Biochemist: The target is a bacterial SnoaL-like domain-containing protein, and the binder is a nanobody. Where do they meet?

Target sequence: MNTEQIAQRLVELCRQGEYEQAQVELYADDAVSIEPEGLPPEALGNVRGMDAIREKGRKFNEGIETMHGSSVSDPVVAGNWFSLSMRLDVTMKGRGRIDMSEICVYRVRDGKIVHEQFFYDVG

Starting nanobody: EVQLVESGGGLVQPGRSLTLSCAASGFDVDFFSSGWYRQAPGKQRELVAAIAGSLTAYADSVKGRFTISRDNAKNSIYLQMNSLRPEDTALYYCAAFDWGSLSYYWGQGTQVTVSS

This is the structural model for those sequences.
């Protein structure tokens, strides 16, 4: 699959809530995941490898009490890069209801996502 | 209200061990990323060890000597410090980061002094 096909497939899966399937299908085993600057070092948000990326996703999913809704933009593609925005309206265990919005940027190499990077306001 | 209370500091001889504890209240430690920081007089605060879920990380200066752990039943974070050196002398702080609110929490610190 080329970069545009990967971007469209990722958006399709995310709109269906199939985040784990997107990782199985579209990610390279050695992909890296980068969180915004400004997070404290103990956040340990920047990871390499699909085992660490899956663990990060699993911990987030375990924290969800109620999923109220989500939205995913159409992708913007340039060369071997694409971006999208994502909004998540959830109630988190012990923290109440939150509205999360982020820009997600991805790099493709050899038909797989090798880099994901998230941008959101850090307080 | 989230609170972090450190304990276990003290005066020890080089080469000996200490265990620091950080008792959390007002929130479950399993939902936070947590860490131990230290600050020596006249120096910047530095991260010593961090734990988030199953992931851990250590400063190069303490690798192999220090171990961070979490006990969900006691709602506590620990730092096992082995083979202590005079340069480990510092005020040690427990810290937590809540991914849900993007908020930071700090304890008041516990003093560790390593001297002969």
């Amino acid at each position: 699959m080329n970069t545009e096909q990967i971007a469209q497939r990722l958006v399709e899966l995310c709109r269906q809530g199939e985040y784990e399937q997107a990782q199985v299908e579209l990610y390279a085993d050695d992909a890296v995941s980068i969180e915004p600057e400004g997070l404290p070092p103990e956040a340990l948000g920047n990871v390499r490898g699909m085992d660490a990326i899956r663990e990060k996703g699993r911990k987030f999913n375990e924290g969800i009490e109620t999923m109220h809704g989500s939205s995913v933009s159409d992708p913007v593609v340039a060369g071997n890069w694409f971006s999208l925005s994502m909004r998540l309206d959830v109630t988190m265990k012990g923290r109440g209801r939150i509205d999360m919005s982020e820009i997600c940027v991805y790099r493709v190499r050899d038909g797989k996502i090798v880099h994901e990077q998230f941008f959101y306001d850090v307080g | 209200e989230v609170q972090l209370v450190e304990s276990g500091g003290g005066l020890v001889q080089p080469g000996r061990s200490l265990t620091l504890s950080c008792a959390a209240s007002g929130f479950d430690v399993d939902f936070f990323s947590s860490g131990w920081y230290r600050q020596a007089p006249g120096k910047q605060r530095e991260l010593v060890a961090a734990i988030a879920g199953s992931l851990t990380a250590y400063a190069d200066s303490v690798k192999g000597r220090f171990t961070i752990s979490r006990d969900n039943a006691k709602n506590s974070i620990y730092l096992q410090m082995n083979s202590l050196r005079p340069e480990d002398t510092a005020l040690y702080y427990c810290a937590a980061f809540d991914w849900g609110s993007l908020s930071y929490y700090w304890g008041q610190g516990t003093q560790v002094t390593v001297s002969s």

Structural biologist: The site centers on target residues Leu39 to Gly45, a largely nonpolar stretch surrounding acidic Glu42, with basic Lys59 and Arg95 also in reach. Every structure and outcome here is computed, not measured. Numbering runs sequentially along each chain, without an antibody scheme.

Biochemist: The first step puts tyrosine in place of Phe31 in CDR1 and proline in place of Gly100 in CDR3. Phe31 rests on target Arg95, while Gly100 grazes Arg95 and Ile98. What happens?

Structural biologist: Predicted affinity is about unchanged, so the starting design remains the parent sequence, the one each step builds on. Tyr31 moves to target Lys93 and Pro100 meets target Phe60 and Met92, without evident net benefit.

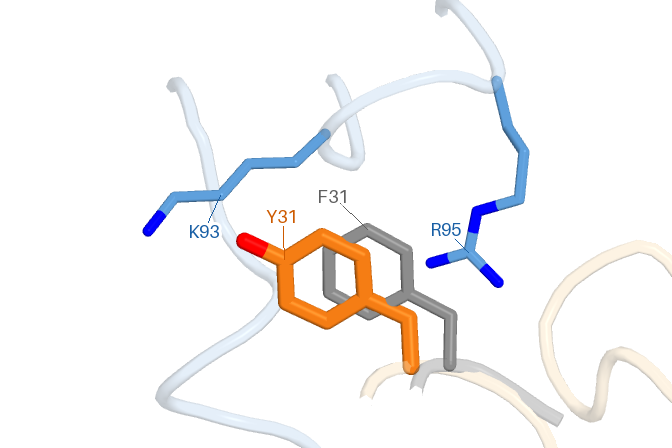
Tyrosine in place of Phe31 near target Lys93 and Arg95, with the old side chain gray, the new one orange and target residues blue. These views use one predicted model apiece and draw its polar contacts as dashes; the description keeps to bonds found in a majority of the models.

Biochemist: What about phenylalanine in place of Trp99 and arginine in place of Tyr104? Trp99 contacts target Glu35, Leu39, Ala43 and Gly45, and Tyr104 lies on target Pro40.

Structural biologist: This variant is predicted to bind more tightly and becomes the parent sequence. Phe99 keeps those contacts except Gly45, while Arg104 retains Pro40 and adds a salt bridge to target Glu42. That charge pairing is a plausible cause, though neither substitution is tested alone.

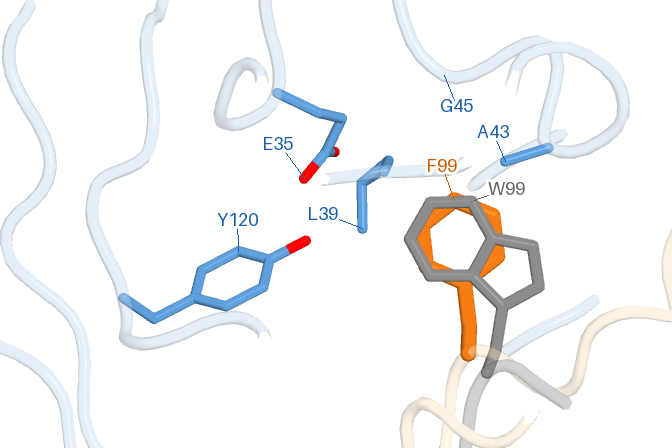
Phenylalanine in place of Trp99, with target Glu35, Leu39, Ala43 and Gly45.

Biochemist: And phenylalanine in place of Ser33, with valine in place of Ala95? Ser33 touches target Ala43 and hydrogen-bonds to the backbone of Glu42, a residue Ala95 only brushes.

Structural biologist: Predicted affinity decreases sharply, so both are dropped. Phe33 still touches Ala43 and Val95 presses against Glu42, but the hydrogen bond disappears. The larger side chains may crowd this stretch.

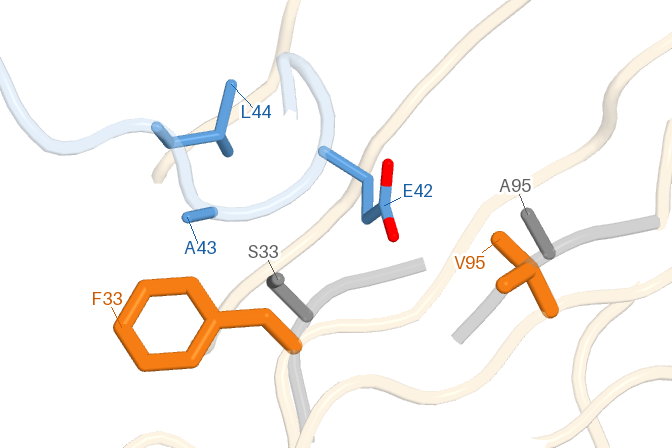
Phenylalanine in place of Ser33 and valine in place of Ala95, with target Glu42, Ala43 and Leu44.

Biochemist: Next come valine in place of Phe32 and tryptophan in place of Asp98. Both old residues contact target Arg95, Asp98 with a salt bridge.

Structural biologist: The pair is predicted to be tolerated, without gain, and the parent sequence stays. Val32 has no consistent contact, and Trp98 lies against Arg95 without the salt bridge. Binder Ser101 gains a hydrogen bond to that arginine, perhaps compensating.

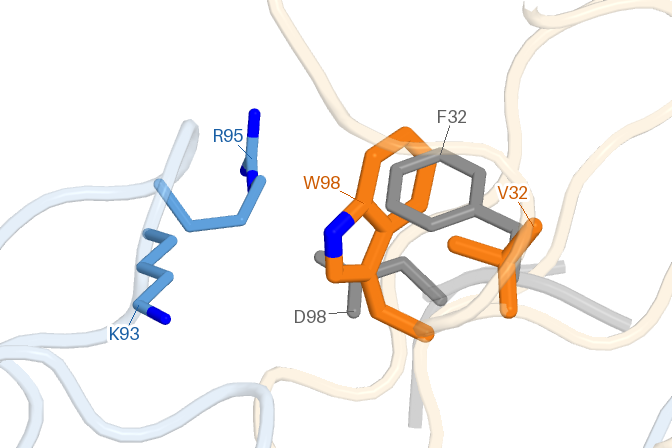
Tryptophan in place of Asp98 and valine in place of Phe32, with target Lys93 and Arg95.

Biochemist: How about tyrosine in place of Ser101, which skims target Ile98, and histidine in place of Leu102, which sits against target Tyr120?

Structural biologist: They are predicted to weaken binding and are not kept. Tyr101 contacts target Arg95 and Ile98 and hydrogen-bonds to the backbone of Arg95 and Gyl96's position in the chain. His102 keeps Tyr120 and bonds to the backbone of target Asp121. These added contacts don't explain the decline.

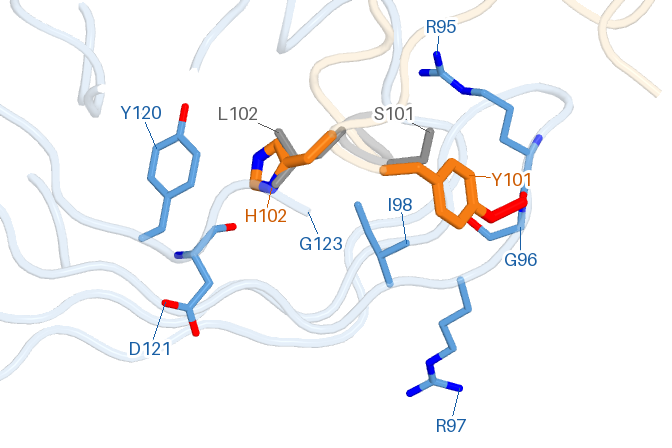
Histidine in place of Leu102 and tyrosine in place of Ser101, with target Arg95, Gly96, Ile98, Tyr120 and Asp121.

Biochemist: Take leucine in place of Phe31 and, in CDR2, serine in place of Ala52. Phe31 now contacts target Glu62, Gly63 and Lys93, and binder Ala52 touches target Leu44.

Structural biologist: Predicted affinity increases greatly, and both enter the parent sequence. Leu31 settles against target Lys59 and Glu62. Ser52 keeps Leu44 and hydrogen-bonds to Lys59, which loses its salt bridge with binder Asp30. Together they may fit better around that lysine.

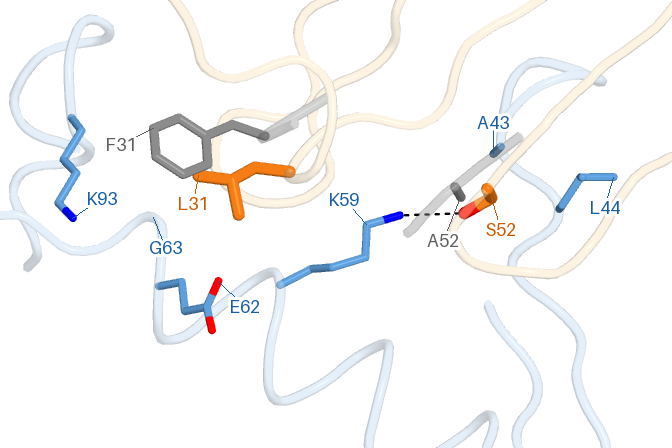
Leucine in place of Phe31 and serine in place of Ala52, with target Leu44, Lys59 and Glu62.

Biochemist: What of leucine in place of Ala96 and arginine in place of Phe97? Ala96 grazes target Glu42, while Phe97 covers target Leu39, Pro40, Glu42 and Ala43.

Structural biologist: That is predicted to be severely damaging, so the parent sequence stands. The variant cannot be placed reliably on the target, leaving its contacts unknown. Putting a charge against a mostly nonpolar patch could be costly.

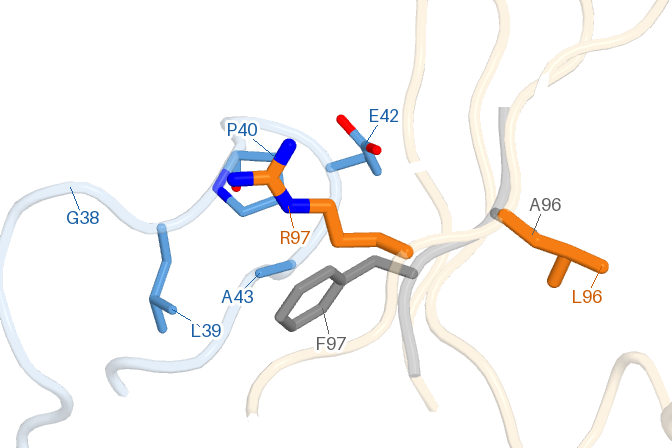
Arginine in place of Phe97 and leucine in place of Ala96, laid onto the parent sequence's pose beside target Leu39, Pro40, Glu42 and Ala43.

Biochemist: Now phenylalanine in place of Ser33 comes with leucine in place of Gly35. Ser33 currently touches target Ala43 and bonds to its backbone, and Gly35 just reaches target Glu42.

Structural biologist: The variant is predicted to bind much more weakly and is discarded. No dependable binding arrangement emerges. Both variants containing Phe33 fare badly, suggesting limited room, although each also enlarges another residue.

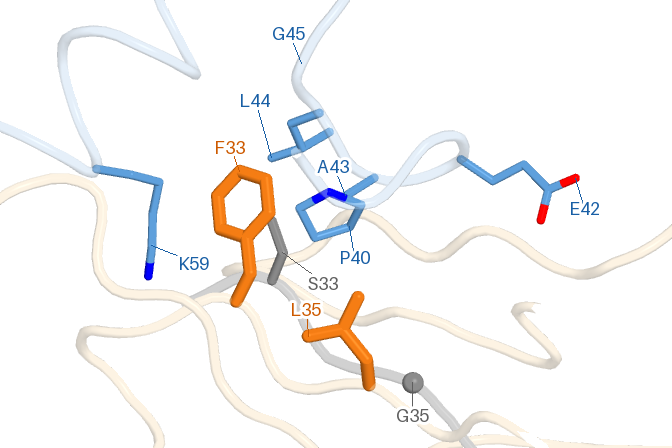
Phenylalanine in place of Ser33 and leucine in place of Gly35, with target Glu42, Ala43 and Leu44.

Biochemist: And proline in place of Ala50, with serine in place of Gly53? Ala50 contacts target Glu42 and Leu44, and Gly53 brushes target Glu55 and Lys59.

Structural biologist: Predicted affinity hardly moves, so neither is carried forward. Pro50 preserves alanine's contacts, and Ser53 hydrogen-bonds to Glu55. That bond may do little more than replace one with water.

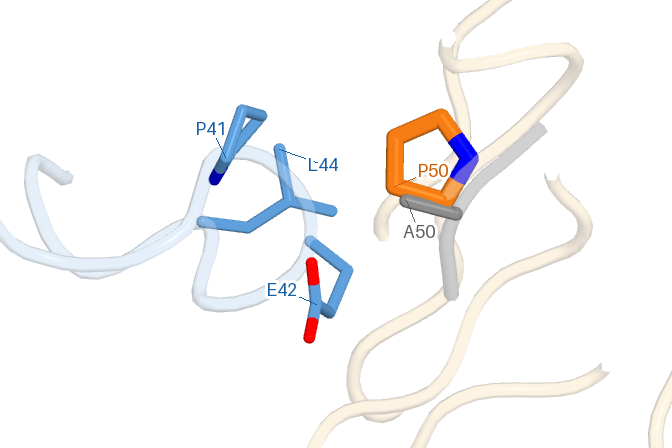
Proline in place of Ala50, with target Pro41, Glu42 and Leu44.

Biochemist: Consider tyrosine in place of Ser52 and proline in place of Gly100. Ser52 touches target Leu44 and bonds to Lys59, while Gly100 skims target Phe60, Met92, Ile98 and Met100.

Structural biologist: This step is predicted to strengthen binding and gives the new parent sequence. Tyr52 lies against Leu44 and Lys59, Pro100 meets both methionines, and binder Asp30 regains its salt bridge. Fuller nonpolar contact probably helps. Pro100 brings no gain when paired with Tyr31, so either Tyr52 matters more or proline's effect depends on its surroundings.

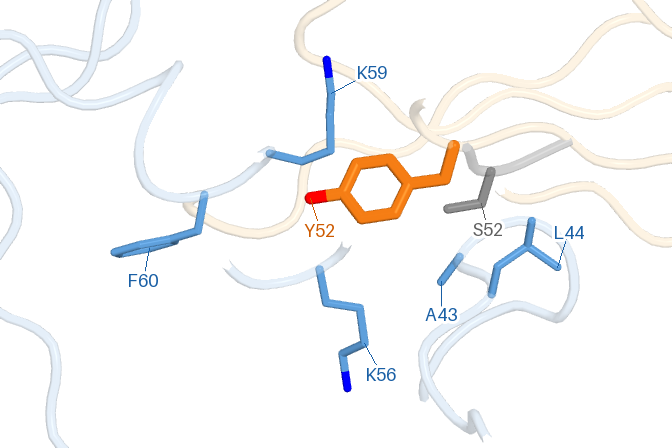
Tyrosine in place of Ser52, with target Leu44, Lys56 and Lys59.

Biochemist: What follows from serine in place of Asp30 and leucine in place of Asp98? The aspartates form salt bridges with target Lys59 and Arg95, respectively, and Asp30 also sits near target Glu62.

Structural biologist: Predicted affinity decreases steeply, and both aspartates stay. Ser30 retains a backbone hydrogen bond to Lys59 and Leu98 touches Arg95, but both bridges vanish, the likely cost. Each is absent from an earlier variant without net harm, so losing them together may be what matters.

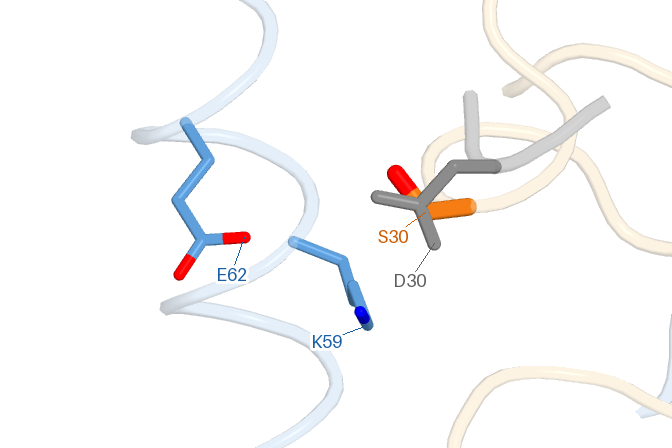
Serine in place of Asp30, with target Lys59 and Glu62.

Biochemist: Suppose we have aspartate in place of both Leu31 and Tyr52. Leu31 now rests on target Arg95, and Tyr52 on target Leu44 and Lys59.

Structural biologist: The combination is predicted to be highly damaging and is dropped. Asp31 scarcely reaches Lys59 or Arg95. Asp52 touches Leu44 and bonds to its backbone but leaves Lys59, and binder Asp30 loses its salt bridge. Clustered acids seem a poor exchange for nonpolar contact, even near basic residues.

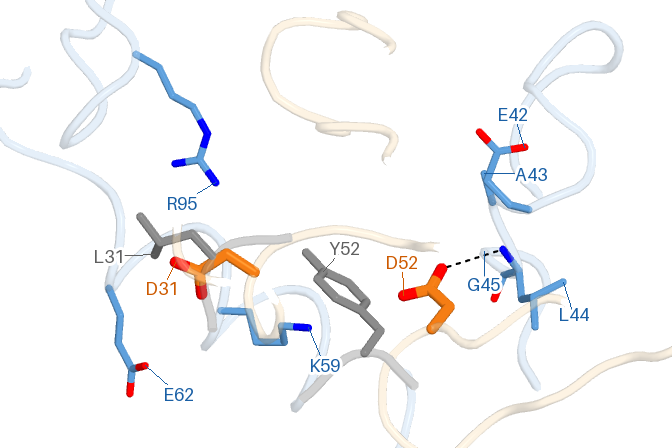
Aspartate in place of both Tyr52 and Leu31, with target Leu44, Lys59 and Arg95.

Biochemist: How about proline in place of Leu31 and phenylalanine in place of Leu55? Leu31 has that Arg95 contact, and Leu55 touches the target's Ala52 and Glu55.

Structural biologist: They are predicted to weaken binding greatly, so the leucines remain. Phe55 adds target Val47, but Pro31 makes only glancing contact and binder Pro100 loses target Met100. Proline might distort CDR1, though the pair shares the result.

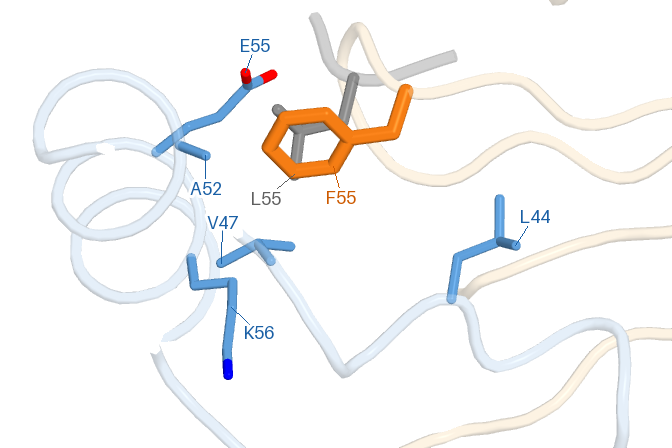
Phenylalanine in place of Leu55, with target Val47, Ala52 and Glu55.

Biochemist: Then there is leucine in place of Phe32 and phenylalanine in place of Ala95. The old residues lightly touch target Arg95 and Glu42, respectively.

Structural biologist: This design is predicted to bind far more weakly and is set aside. Both new side chains engage those partners more closely, yet binder Ser54 loses its hydrogen bonds to target Glu55. As with valine, bulk at binder position 95 may shift the fit.

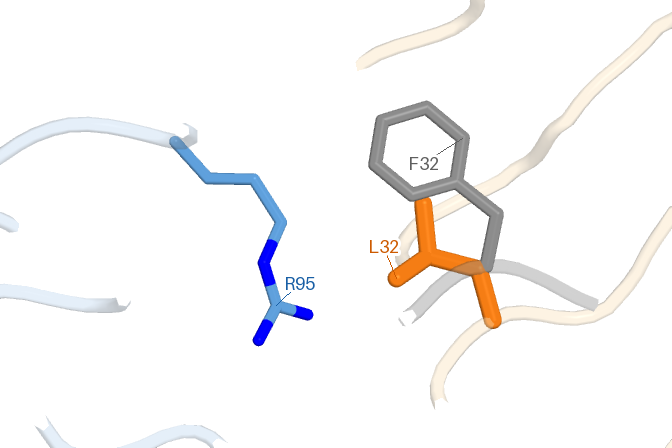
Leucine in place of Phe32, with target Arg95.

Biochemist: What about glutamate in place of Ala96 and methionine in place of Phe97? Ala96 still grazes target Glu42, and Phe97 covers target Leu39, Pro40, Glu42 and Ala43.

Structural biologist: There is a large decrease in predicted affinity, and neither is kept. Met97 reaches the same residues, Glu96 finds no stable partner, and binder Leu102 loses target Tyr120. A flexible chain may replace the ring poorly, or an acid may be unwelcome near Glu42.

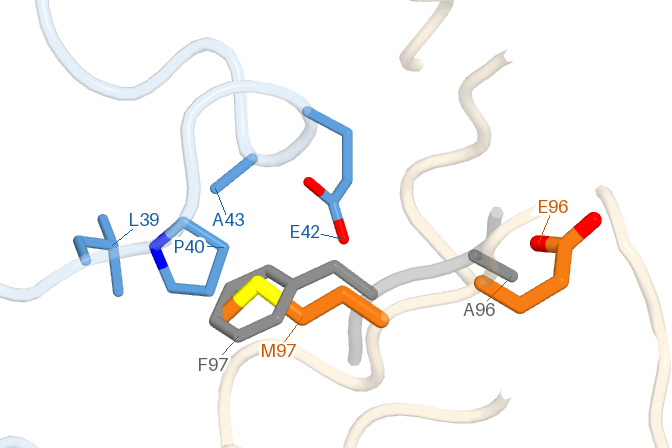
Methionine in place of Phe97 and glutamate in place of Ala96, with target Leu39, Pro40, Glu42 and Ala43.

Biochemist: And glycine in place of Ser34, with arginine in place of Tyr52? Ser34 brushes target Glu42, while Tyr52 spans target Leu44 and Lys59.

Structural biologist: Predicted affinity decreases, so the parent sequence holds. Gly34 remains marginal. Arg52 bonds to the backbone of target Ala43 and Leu44 but lies against target Lys56, where charge repulsion may outweigh those bonds.

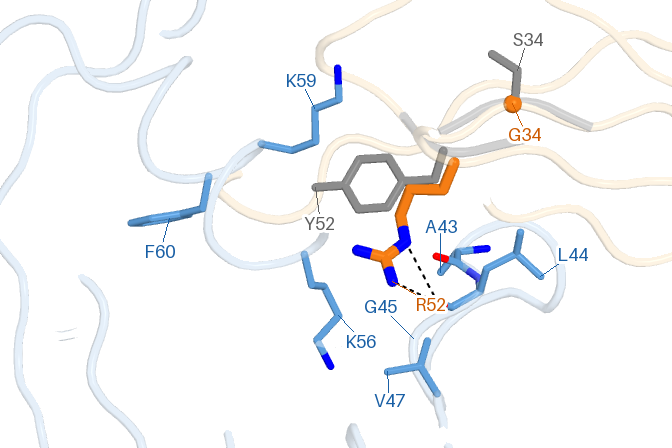
Arginine in place of Tyr52 and glycine in place of Ser34, with target Ala43, Leu44, Lys56 and Lys59.

Biochemist: Another step has leucine in place of Ala57 and arginine in place of Ala96. These alanines only just reach target Leu44 and Glu42, respectively.

Structural biologist: It is predicted to be damaging, and both alanines stay. Leu57 contacts target Pro41 and Leu44, and Arg96 bonds to the backbone of target Gly94. However, binder Ser33, Phe97 and Asp98 each lose some packing, so the additions may disturb the existing fit.

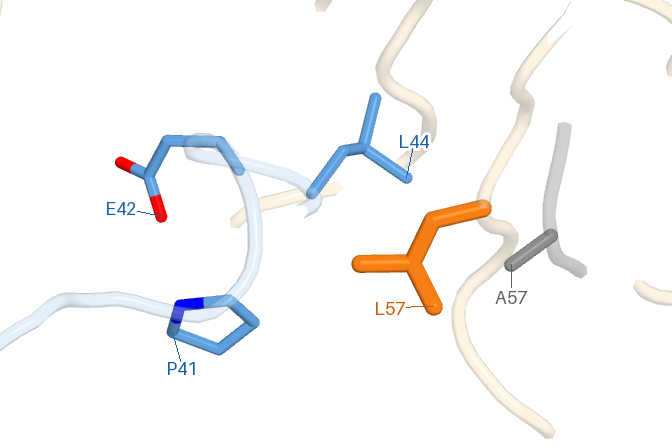
Leucine in place of Ala57, with target Pro41, Glu42 and Leu44.

Biochemist: What happens with tyrosine in place of Ser34, at the edge of target Glu42, and leucine in place of Phe97, over target Leu39, Pro40, Glu42 and Ala43?

Structural biologist: The variant is predicted to bind much more weakly and is not adopted. Tyr34 gains no real contact, Leu97 misses Leu39, and binder Ser33, Leu47 and Pro100 each lose a contact. Reduced coverage or awkward bulk at position 34 could be responsible.

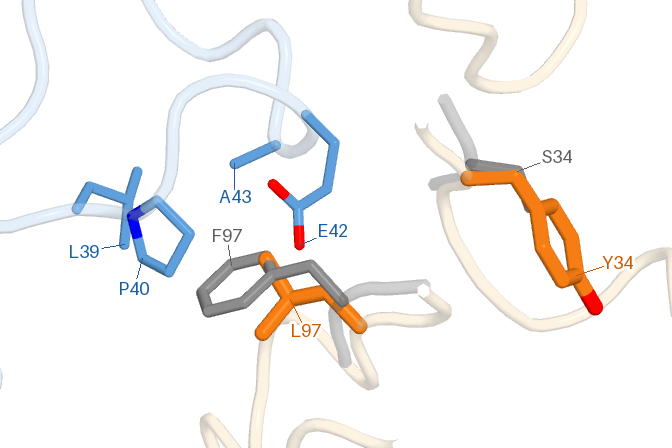
Leucine in place of Phe97 and tyrosine in place of Ser34, with target Leu39, Pro40, Glu42 and Ala43.

Biochemist: Which design comes out best overall?

Structural biologist: The one carrying Leu31, Tyr52, Phe99, Pro100 and Arg104. It is predicted to bind far more tightly than the starting nanobody, and its interface is modelled with confidence.

Its sequence: EVQLVESGGGLVQPGRSLTLSCAASGFDVDLFSSGWYRQAPGKQRELVAAIYGSLTAYADSVKGRFTISRDNAKNSIYLQMNSLRPEDTALYYCAAFDFPSLSRYWGQGTQVTVSS

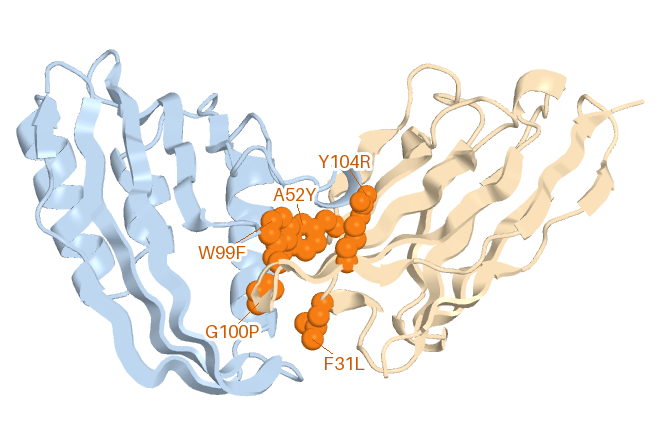
The whole final complex, with the target pale blue, the binder pale orange and side chains that differ from the start as orange spheres.

Biochemist: So what does this target want from a binder?

Structural biologist: The predictions favor aromatic cover for its nonpolar stretch, with binder Phe97 and Phe99 over target Leu39 and Ala43, and Tyr52 across target Leu44 and Lys59. Nonpolar side chains extend that surface: Leu31 on target Arg95, Pro100 on target Met92 and Met100, and Leu102 on target Tyr120 and Val122. They also favor well-placed polar partners, with binder Ser33, Tyr37 and Arg104 around target Glu42, Ser54 at target Glu55, and Asp30 and Asp98 opposite target Lys59 and Arg95.

Because the substitutions come in pairs, advice on any single position is an inference. Still, the predictions argue against enlarging binder positions 33, 95 and 96, replacing Phe97, putting a charge at position 52, or removing both aspartates together. They favor keeping the fit around target Glu42 and Ala43 over simply adding contacts.